Nanobody mutations against a Pseudoalteromonas DUF1653 protein

The target is a DUF1653 domain-containing protein from Pseudoalteromonas sp., and the sequence may cover just one domain of it.

Target: MTNTSIPPVGSIWIHSSGREYSVLAIANRASKDLEKYPVTVVYKNSFIGSVWSRPVNDWHRSMTRTSLTLS

Starting nanobody, numbered sequentially along the chain: QVQLVESGGGVVQAGGSLRLSCAASGSTSNIIRMAWYRQAPGNVRRLVAAIRVKDDTANYEDSVRGRFTISRDNAENTVSLQMNSLKPEDTAIYYCNVFYYNPRSKTHEPSWGQGTQVTVSS

Structure prediction before any mutation:
Amino acid sequence: MTNTSIPPVGSIWIHSSGREYSVLAIANRASKDLEKYPVTVVYKNSFIGSVWSRPVNDWHRSMTRTSLTLS
Amino acid sequence: QVQLVESGGGVVQAGGSLRLSCAASGSTSNIIRMAWYRQAPGNVRRLVAAIRVKDDTANYEDSVRGRFTISRDNAENTVSLQMNSLKPEDTAIYYCNVFYYNPRSKTHEPSWGQGTQVTVSS
């Protein structure tokens, strides 16, 4: 089953490559056309600071939640 | 599963050094990243340093860069944190962490040590 739960803003995740990321924002939360405007995670690399995005329905494929938050 | 045994914490005066060590056992052939986190009183646990198993690339939080060195020993599946020029603000519980692929569940999992206290007195 595909996990489509929205990661909380400020939550910390580890990518399958070992890179750590934090969730900065959730875009398109109000979308009424999910094909065109999917709910999207905006996230940042913990060390490098680069910012990325991907749809929530692709988040859990490669991201594993830690119990940690940015606070 | 991966089990972690930490050692090396203690009390040290400012300017001193400590070396933390963490030995991983169990299903260690699938470890992707080894790391040290710390949690100071009243704060959240934060990443201090990480090393990727694939290529030994090391990364450090800004406040420790140049003072701390993360390293690992392939033969012993051990990750260490050499901490030099310690400051009172380095006082925290330090946690070893590994991130690994579990072929049984077909998922990636973190595993945590129990933590070791580091206290830096002025």

All the structures and effects on binding described here are computed predictions, and none has been measured.

1. The first variant, S29G, leaves predicted binding essentially unchanged. Ser29 lies in the binder's CDR1 and has no lasting contact with the target, and neither does the glycine. Removing a small side chain that does no work at the interface appears to cost little and offer little. The starting design remains the best design so far.

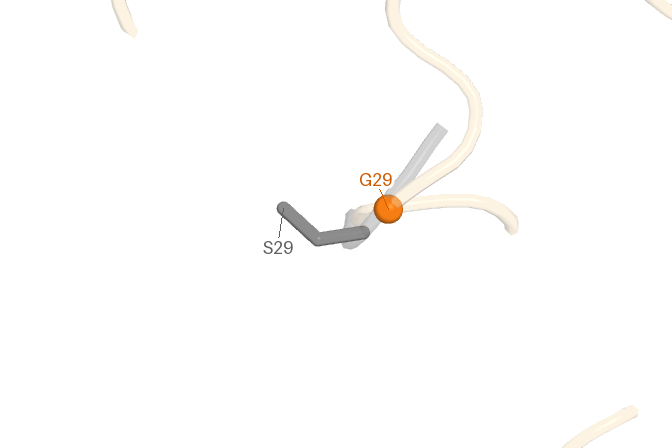
The S29G site, with no target residue near enough to draw; in the close-ups the old side chain is gray, the new one orange and target residues blue. In every panel, a dashed line is a polar contact in that particular model; the discussion ignores those that don't recur across predictions.

2. Pairing R52N in CDR2 with P110R in CDR3 gives a large predicted loss. The binder's Arg52 sits near the target's Arg19, positive charge beside positive charge, while its Pro110 only grazes the target's Thr64. The variant cannot be placed reliably on the target, so its new contacts are unknown. Asparagine should relieve the repulsion, which suggests that it either gives up something else or is outweighed by the long, charged arginine at 110. The two effects cannot be separated, and neither mutation is kept.

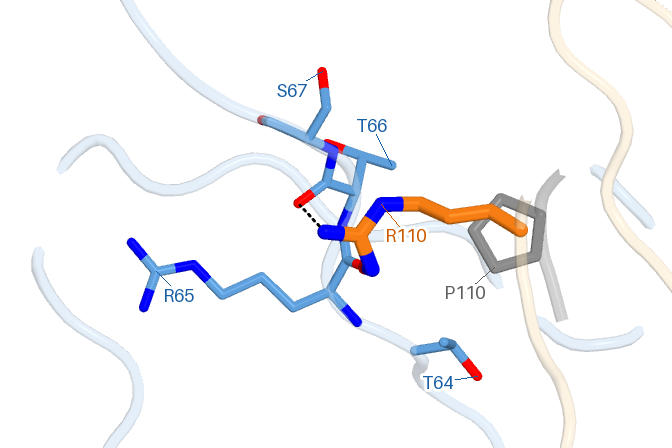
P110R beside target residues Thr64, Arg65, Thr66 and Ser67.

3. With R33K and F99K together, the binder is much less likely to bind, by the model. Arg33, in CDR1, lies against the target's Gly18 and forms a salt bridge with its Glu20. Phe99, in CDR3, covers the target's Ile14, His15, Ser16 and Thr64. No dependable complex emerges with the lysines. Lysine keeps the charge at 33 but lacks arginine's flat, multi-donor guanidinium group, and at 99 it puts a charge where a nonpolar ring was. Either could be responsible, and both are dropped.

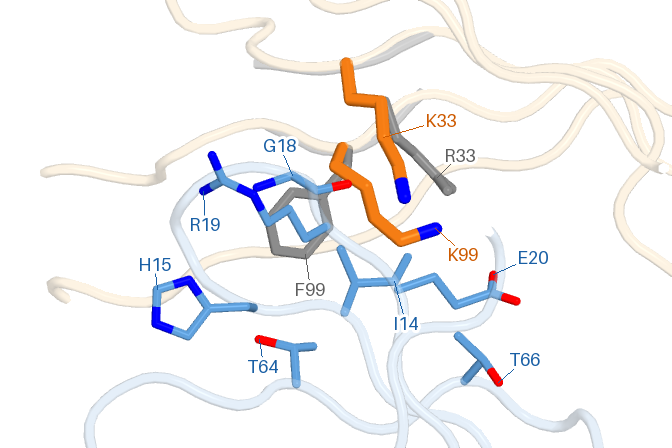
R33K and F99K overlaid on the earlier design's pose, with target residues including Ile14, His15, Gly18, Glu20 and Thr64.

4. F99Y on its own is a large predicted loss. Tyrosine adds only a hydroxyl to the ring that rests on the target's Ile14, His15, Ser16 and Thr64, yet the model no longer settles on a binding mode. A reasonable inference is that this site fits phenylalanine closely, with no room or hydrogen-bond partner for a polar tip. Phe99 stays.

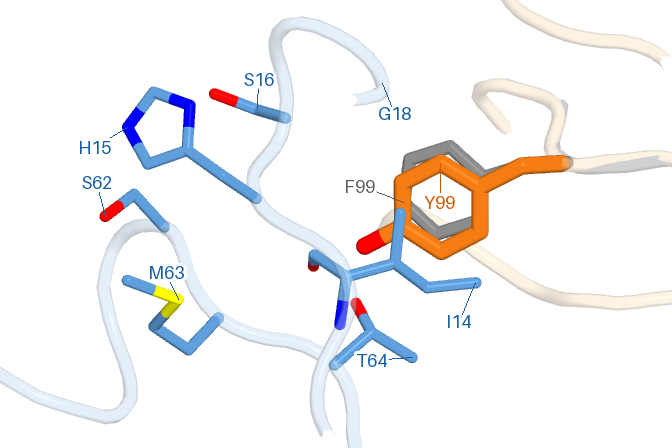
F99Y among target residues Ile14, His15, Ser16, Gly18, Ser62, Met63 and Thr64.

5. The next variant combines R33F with F99L, and predicted binding falls sharply. Phenylalanine at 33 cannot form the salt bridge to the target's Glu20. Leucine keeps position 99 hydrophobic, but it is smaller than phenylalanine and has no flat face to lay across the patch around the target's Ile14. There is no trustworthy structure to show which matters more, and the pair is discarded.

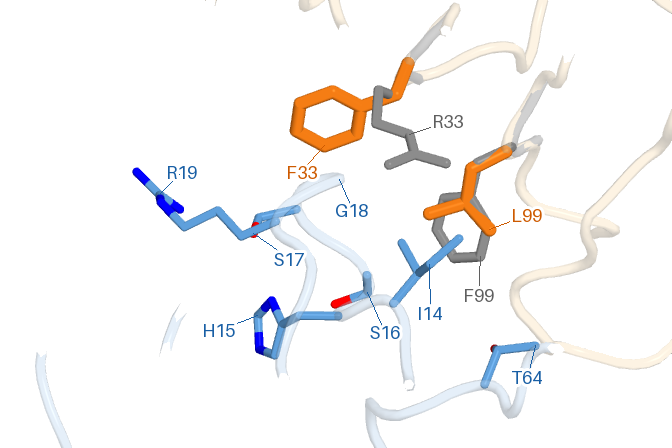
R33F and F99L superimposed on the earlier design's pose, near target residues Ile14 through Arg19 and Thr64.

6. N59Y makes the binder far less likely to bind, by the model. Asn59, in CDR2, touches the target's Phe47, a loop residue that also meets the binder's Leu47 and Ala50. One aromatic ring next to another might seem a natural match, but the tyrosine variant finds no convincing position on the target. The space around the target's Phe47 may already be well filled. Asn59 is retained.

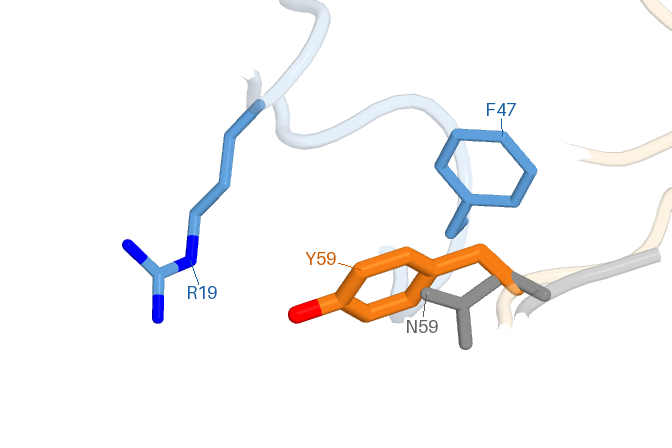
N59Y with the target's Arg19 and Phe47.

7. At the same position, N59I also brings a large predicted loss. Isoleucine is much closer to asparagine in size and could in principle make a nonpolar contact with the target's Phe47, but the placement again becomes uncertain. Bulk alone is therefore an unlikely explanation. Asparagine's shape or its polar amide may matter, although its contact with Phe47 does not tell us why. The best design so far is unchanged.

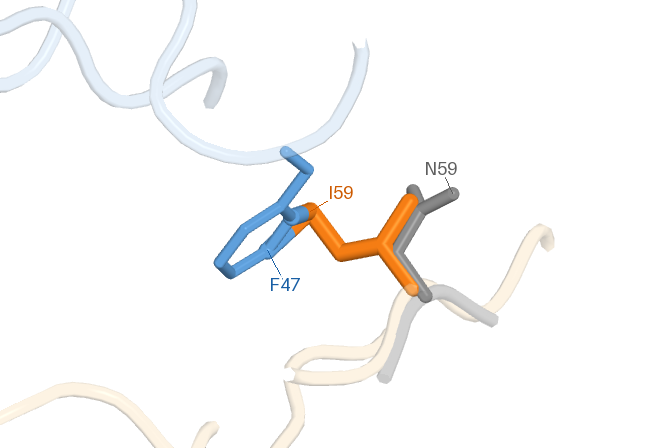
N59I next to the target's Phe47.

8. A large predicted loss follows from R33H with A50S. Histidine is shorter than arginine and mostly neutral, so it would be a poor salt-bridge partner for the target's Glu20. Ala50, in CDR2, presents its methyl group to the target's Phe47, and serine would bring a hydroxyl up to that ring. Both are plausible costs, but the complex is too uncertain to examine and neither mutation is made alone. Both are set aside.

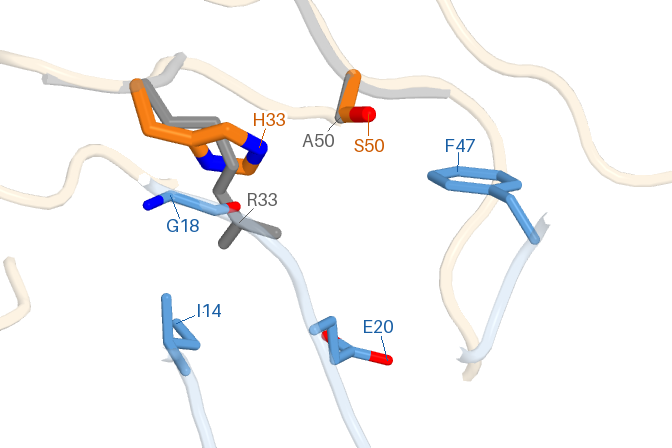
R33H and A50S laid onto the earlier design's pose, with target residues Ile14, Gly18, Glu20 and Phe47.

9. R33E and F99M together leave the binder much less likely to bind, by the model. Glutamate reverses the charge facing the target's Glu20, which would turn an attraction into a repulsion. Methionine is nonpolar, but it offers the target's Ile14 and its neighbours a flexible chain in place of a rigid ring. With no reliable arrangement of the two proteins, these remain chemical arguments, and the variant is not taken forward.

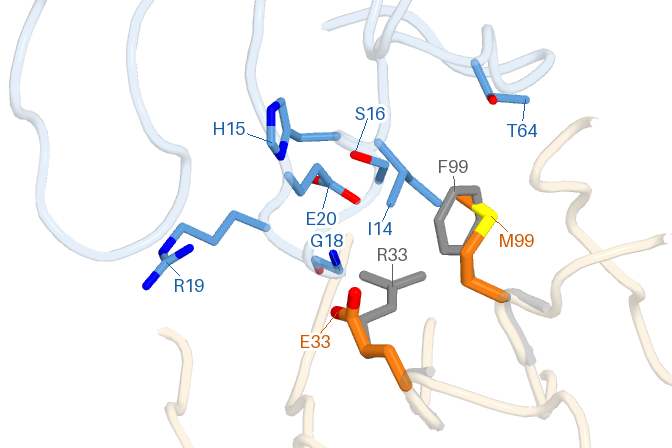
R33E and F99M overlaid on the earlier design's pose, with target residues including Ile14, Gly18, Arg19, Glu20 and Thr64.

10. Predicted binding drops steeply with I32W. The binder's Ile32, in CDR1, rests against Ser17 in a target loop, and with tryptophan the model cannot dock the binder with any certainty. The large indole may crowd that loop, or it may disturb CDR1 right next to Arg33 and its salt bridge. Ile32 stays.

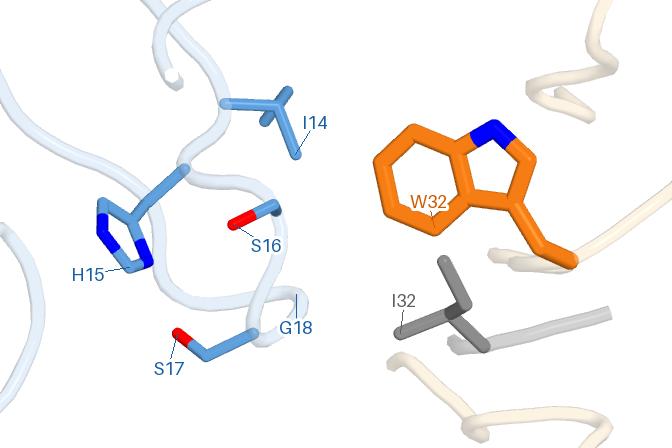
I32W alongside target residues Ile14, His15, Ser16, Ser17 and Gly18.

11. Making I32K and R33K at once is another large predicted loss. The first replaces the compact hydrophobic group against the target's Ser17 with a long, charged one. The second changes the reach and geometry of the charge that pairs with the target's Glu20. No well-defined complex results. Both variants containing R33K have fared poorly, but each carries a second mutation, so its own effect is unresolved. The starting design is still the best design so far.

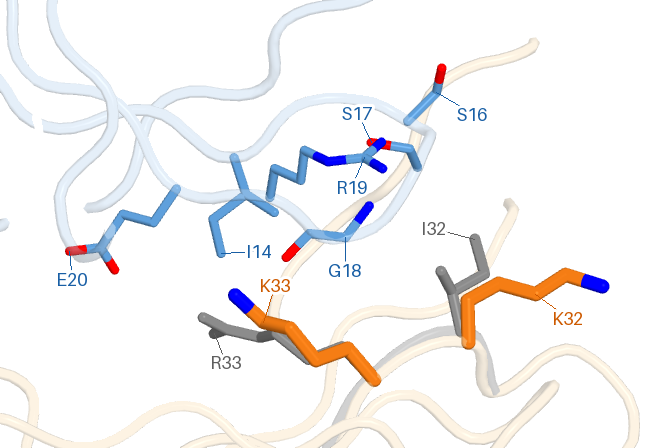
I32K and R33K superimposed on the earlier design's pose, with target residues Ile14 and Ser16 through Glu20.

12. R52I, made alone, gives a large predicted gain. Arg52 held a positive charge close to the target's Arg19, whereas isoleucine is neutral and settles against the target's Gly18. Glycine has no side chain, so it leaves a stretch of strand open for a nonpolar group to cover. The gain probably reflects both the relieved repulsion and this new contact. R52N also removed the charge, but it was polar and came with P110R, so it cannot tell us how much each contributes. The R52I variant becomes the best design so far.

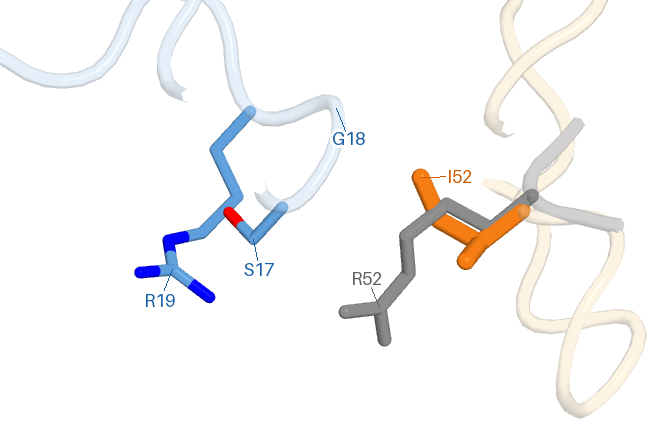
R52I beside target residues Ser17, Gly18 and Arg19.

13. Added to that design, F99H makes binding far less likely, by the model. Histidine keeps a flat aromatic ring at the site formed by the target's Ile14, His15, Ser16 and Thr64, but the ring is smaller and more polar, and the binder loses its well-defined placement. Taken with F99Y, this suggests that aromaticity is not enough and that the site prefers phenylalanine's size and wholly nonpolar surface. The mutation is dropped.

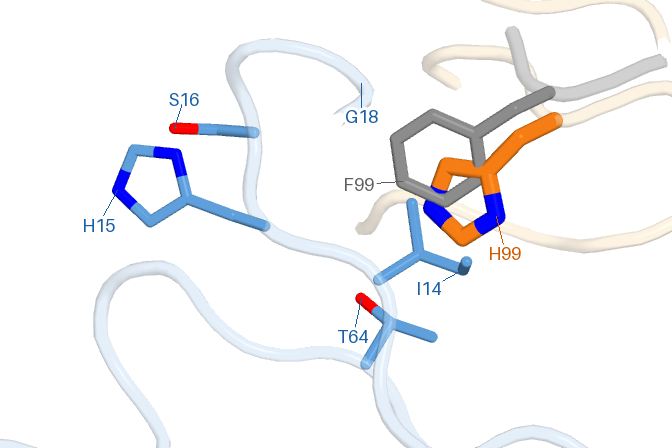
F99H among target residues Ile14, His15, Ser16, Gly18 and Thr64.

14. I32Y produces a large predicted loss. In the best design so far, Ile32 only brushes the target's Ser16, Ser17 and Gly18, so there is little direct contact to lose. Even so, tyrosine leaves the model without a credible complex. As with tryptophan, the likelier trouble is what the larger side chain adds, either crowding the target loop or reshaping CDR1. Ile32 is kept.

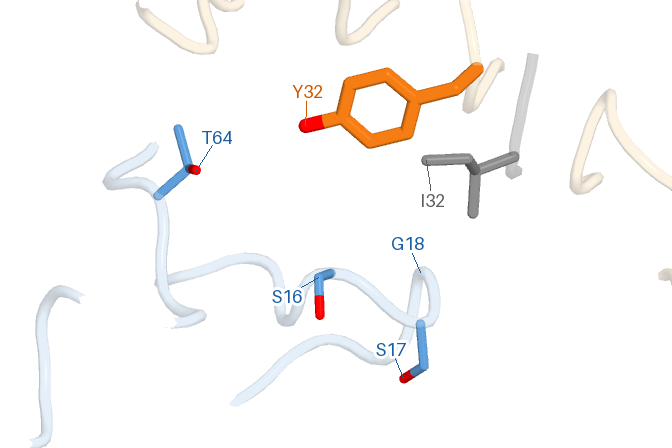
I32Y near target residues Ser16, Ser17, Gly18 and Thr64.

15. Two CDR3 mutations, P103D and P110L, together give a clear predicted gain. Position 103 has no persistent target contact as either proline or aspartate. Pro110 only skimmed the target's Thr64, while Leu110 reaches its Ile14 and Thr66, whose methyl groups suit a branched nonpolar side chain. Nearby, the binder's Phe99 adds a contact with the target's Gly18, and its His108 now lies against Thr64. The contacts point to leucine as the likelier contributor, but neither mutation is isolated, and removing either proline could change how the loop sits. Both join R52I in the best design so far.

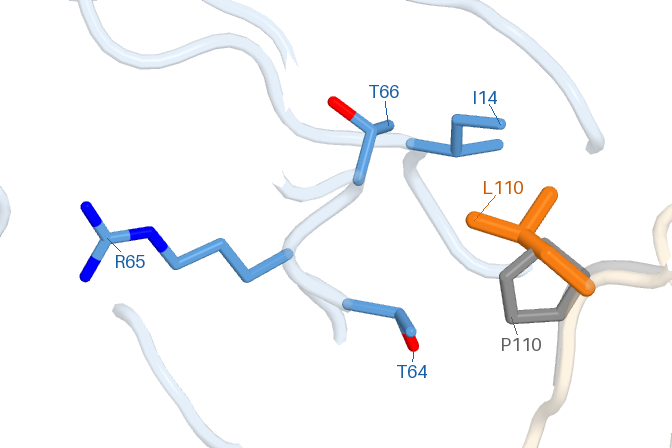
P110L with target residues Ile14, Thr64, Arg65 and Thr66.

16. Combining R33L with A50S leaves the binder much less likely to bind, by the model. Leucine might still cover the target's Gly18, but it has no charge to offer Glu20, and serine again puts a polar group against the target's Phe47. The model finds no reliable fit. If the salt bridge is the issue, the added nonpolar contacts elsewhere do not make up for it, though A50S could also be at fault. Neither mutation is kept.

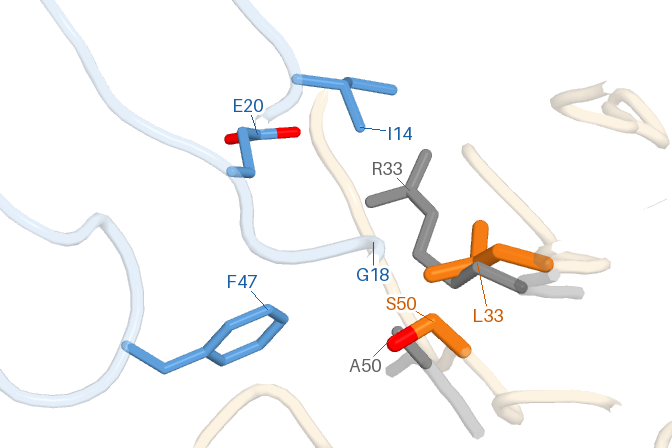
R33L and A50S with target residues Ile14, Gly18, Glu20 and Phe47.

17. N59P with F99H is a large predicted loss. This time there is a complex to inspect. Pro59 still touches the target's Phe47, but His99 keeps only Ile14, giving up His15, Ser16, Gly18 and Thr64. The binder's Ala50 comes away from the target's Phe47, and its Arg46 loses a hydrogen bond to the backbone of Leu70. In exchange, its Glu61 meets Phe47 and its Arg33 hydrogen-bonds to the backbone of Gly18. F99H was already costly alone, so it may account for the result, and the effect of proline is unknown. Both are discarded.

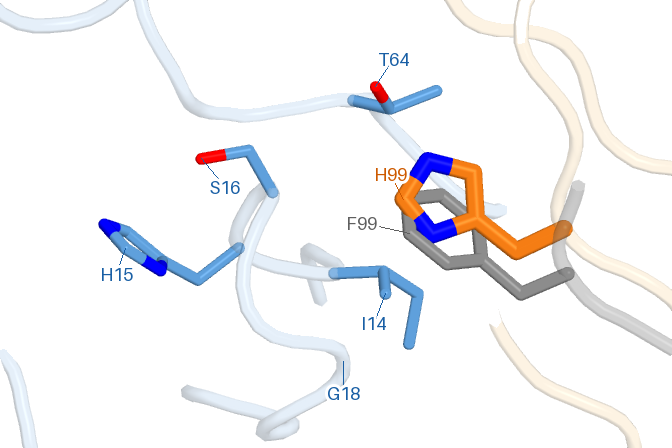
F99H, from the variant that also carries N59P, with target residues Ile14, His15, Ser16, Gly18 and Thr64.

18. With F99S, the binder is far less likely to bind, by the model. Serine just grazes the target's Ile14 and leaves the rest of phenylalanine's contacts unmade. The binder's His108 shifts from the target's Thr64 to Ser16, its Leu110 picks up Thr64, and its Arg33 gains a hydrogen bond to the backbone of Gly18. Farther off, its Val44 loses touch with the target's Leu70. These adjustments apparently cannot replace the broad nonpolar cover of the ring, and Phe99 stays.

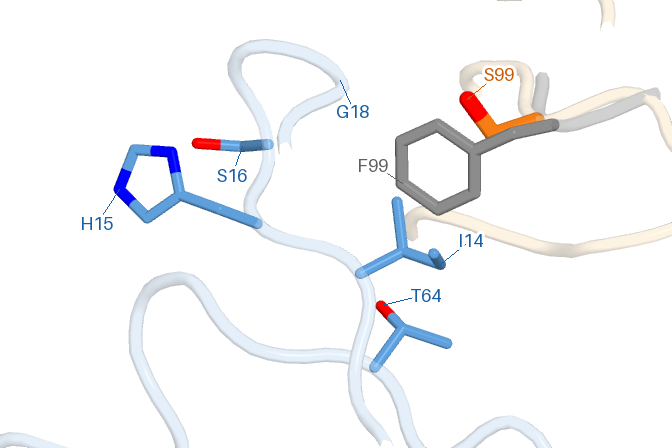
F99S with target residues Ile14, His15, Ser16, Gly18 and Thr64.

The best design overall is variant 15, which carries R52I, P103D and P110L. It is a large predicted gain over the start, and its interface is modelled with confidence.

Final nanobody: QVQLVESGGGVVQAGGSLRLSCAASGSTSNIIRMAWYRQAPGNVRRLVAAIIVKDDTANYEDSVRGRFTISRDNAENTVSLQMNSLKPEDTAIYYCNVFYYNDRSKTHELSWGQGTQVTVSS

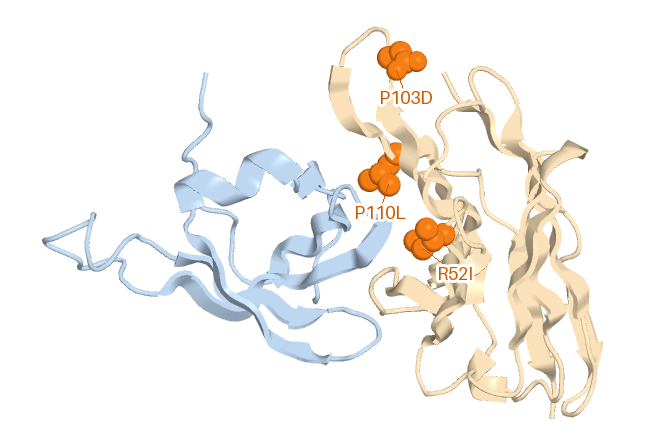
The whole final complex, with the target in pale blue, the binder in pale orange and the side chains that differ from the start as orange spheres.

For this target, the predictions favor close nonpolar cover of the strand surface formed by its Ile14, His15, Gly18 and Thr64. The binder's Phe99 is central, and tyrosine, histidine and serine each bring a large predicted loss there with no other change. Branched aliphatic side chains suit the flanks, with Ile52 over the target's Gly18 and Leu110 against its Ile14 and Thr66, although the evidence for leucine comes paired with P103D. The binder's His108 adds a contact with Thr64.

The target's Glu20 is met by a salt bridge from the binder's Arg33 and a hydrogen bond from its Tyr37. Every variant that replaces Arg33 is predicted to be much worse, so keeping it is prudent, even though it is never changed alone. The target's Phe47 is held by the binder's Leu47, Ala50 and Asn59, where the predictions favor asparagine at 59 and, less directly, alanine at 50. The framework also carries part of the interface, though it is not mutated here: Tyr37, Arg45 and Trp112 meet the target's Leu68, Val44 meets Leu70 and Ser71, and Arg46 hydrogen-bonds to the backbone of Leu70.

The features to avoid, by the model, are a positive charge at 52 beside the target's Arg19, a large aromatic at 32, tyrosine or isoleucine at 59, and a smaller or more polar side chain at 99.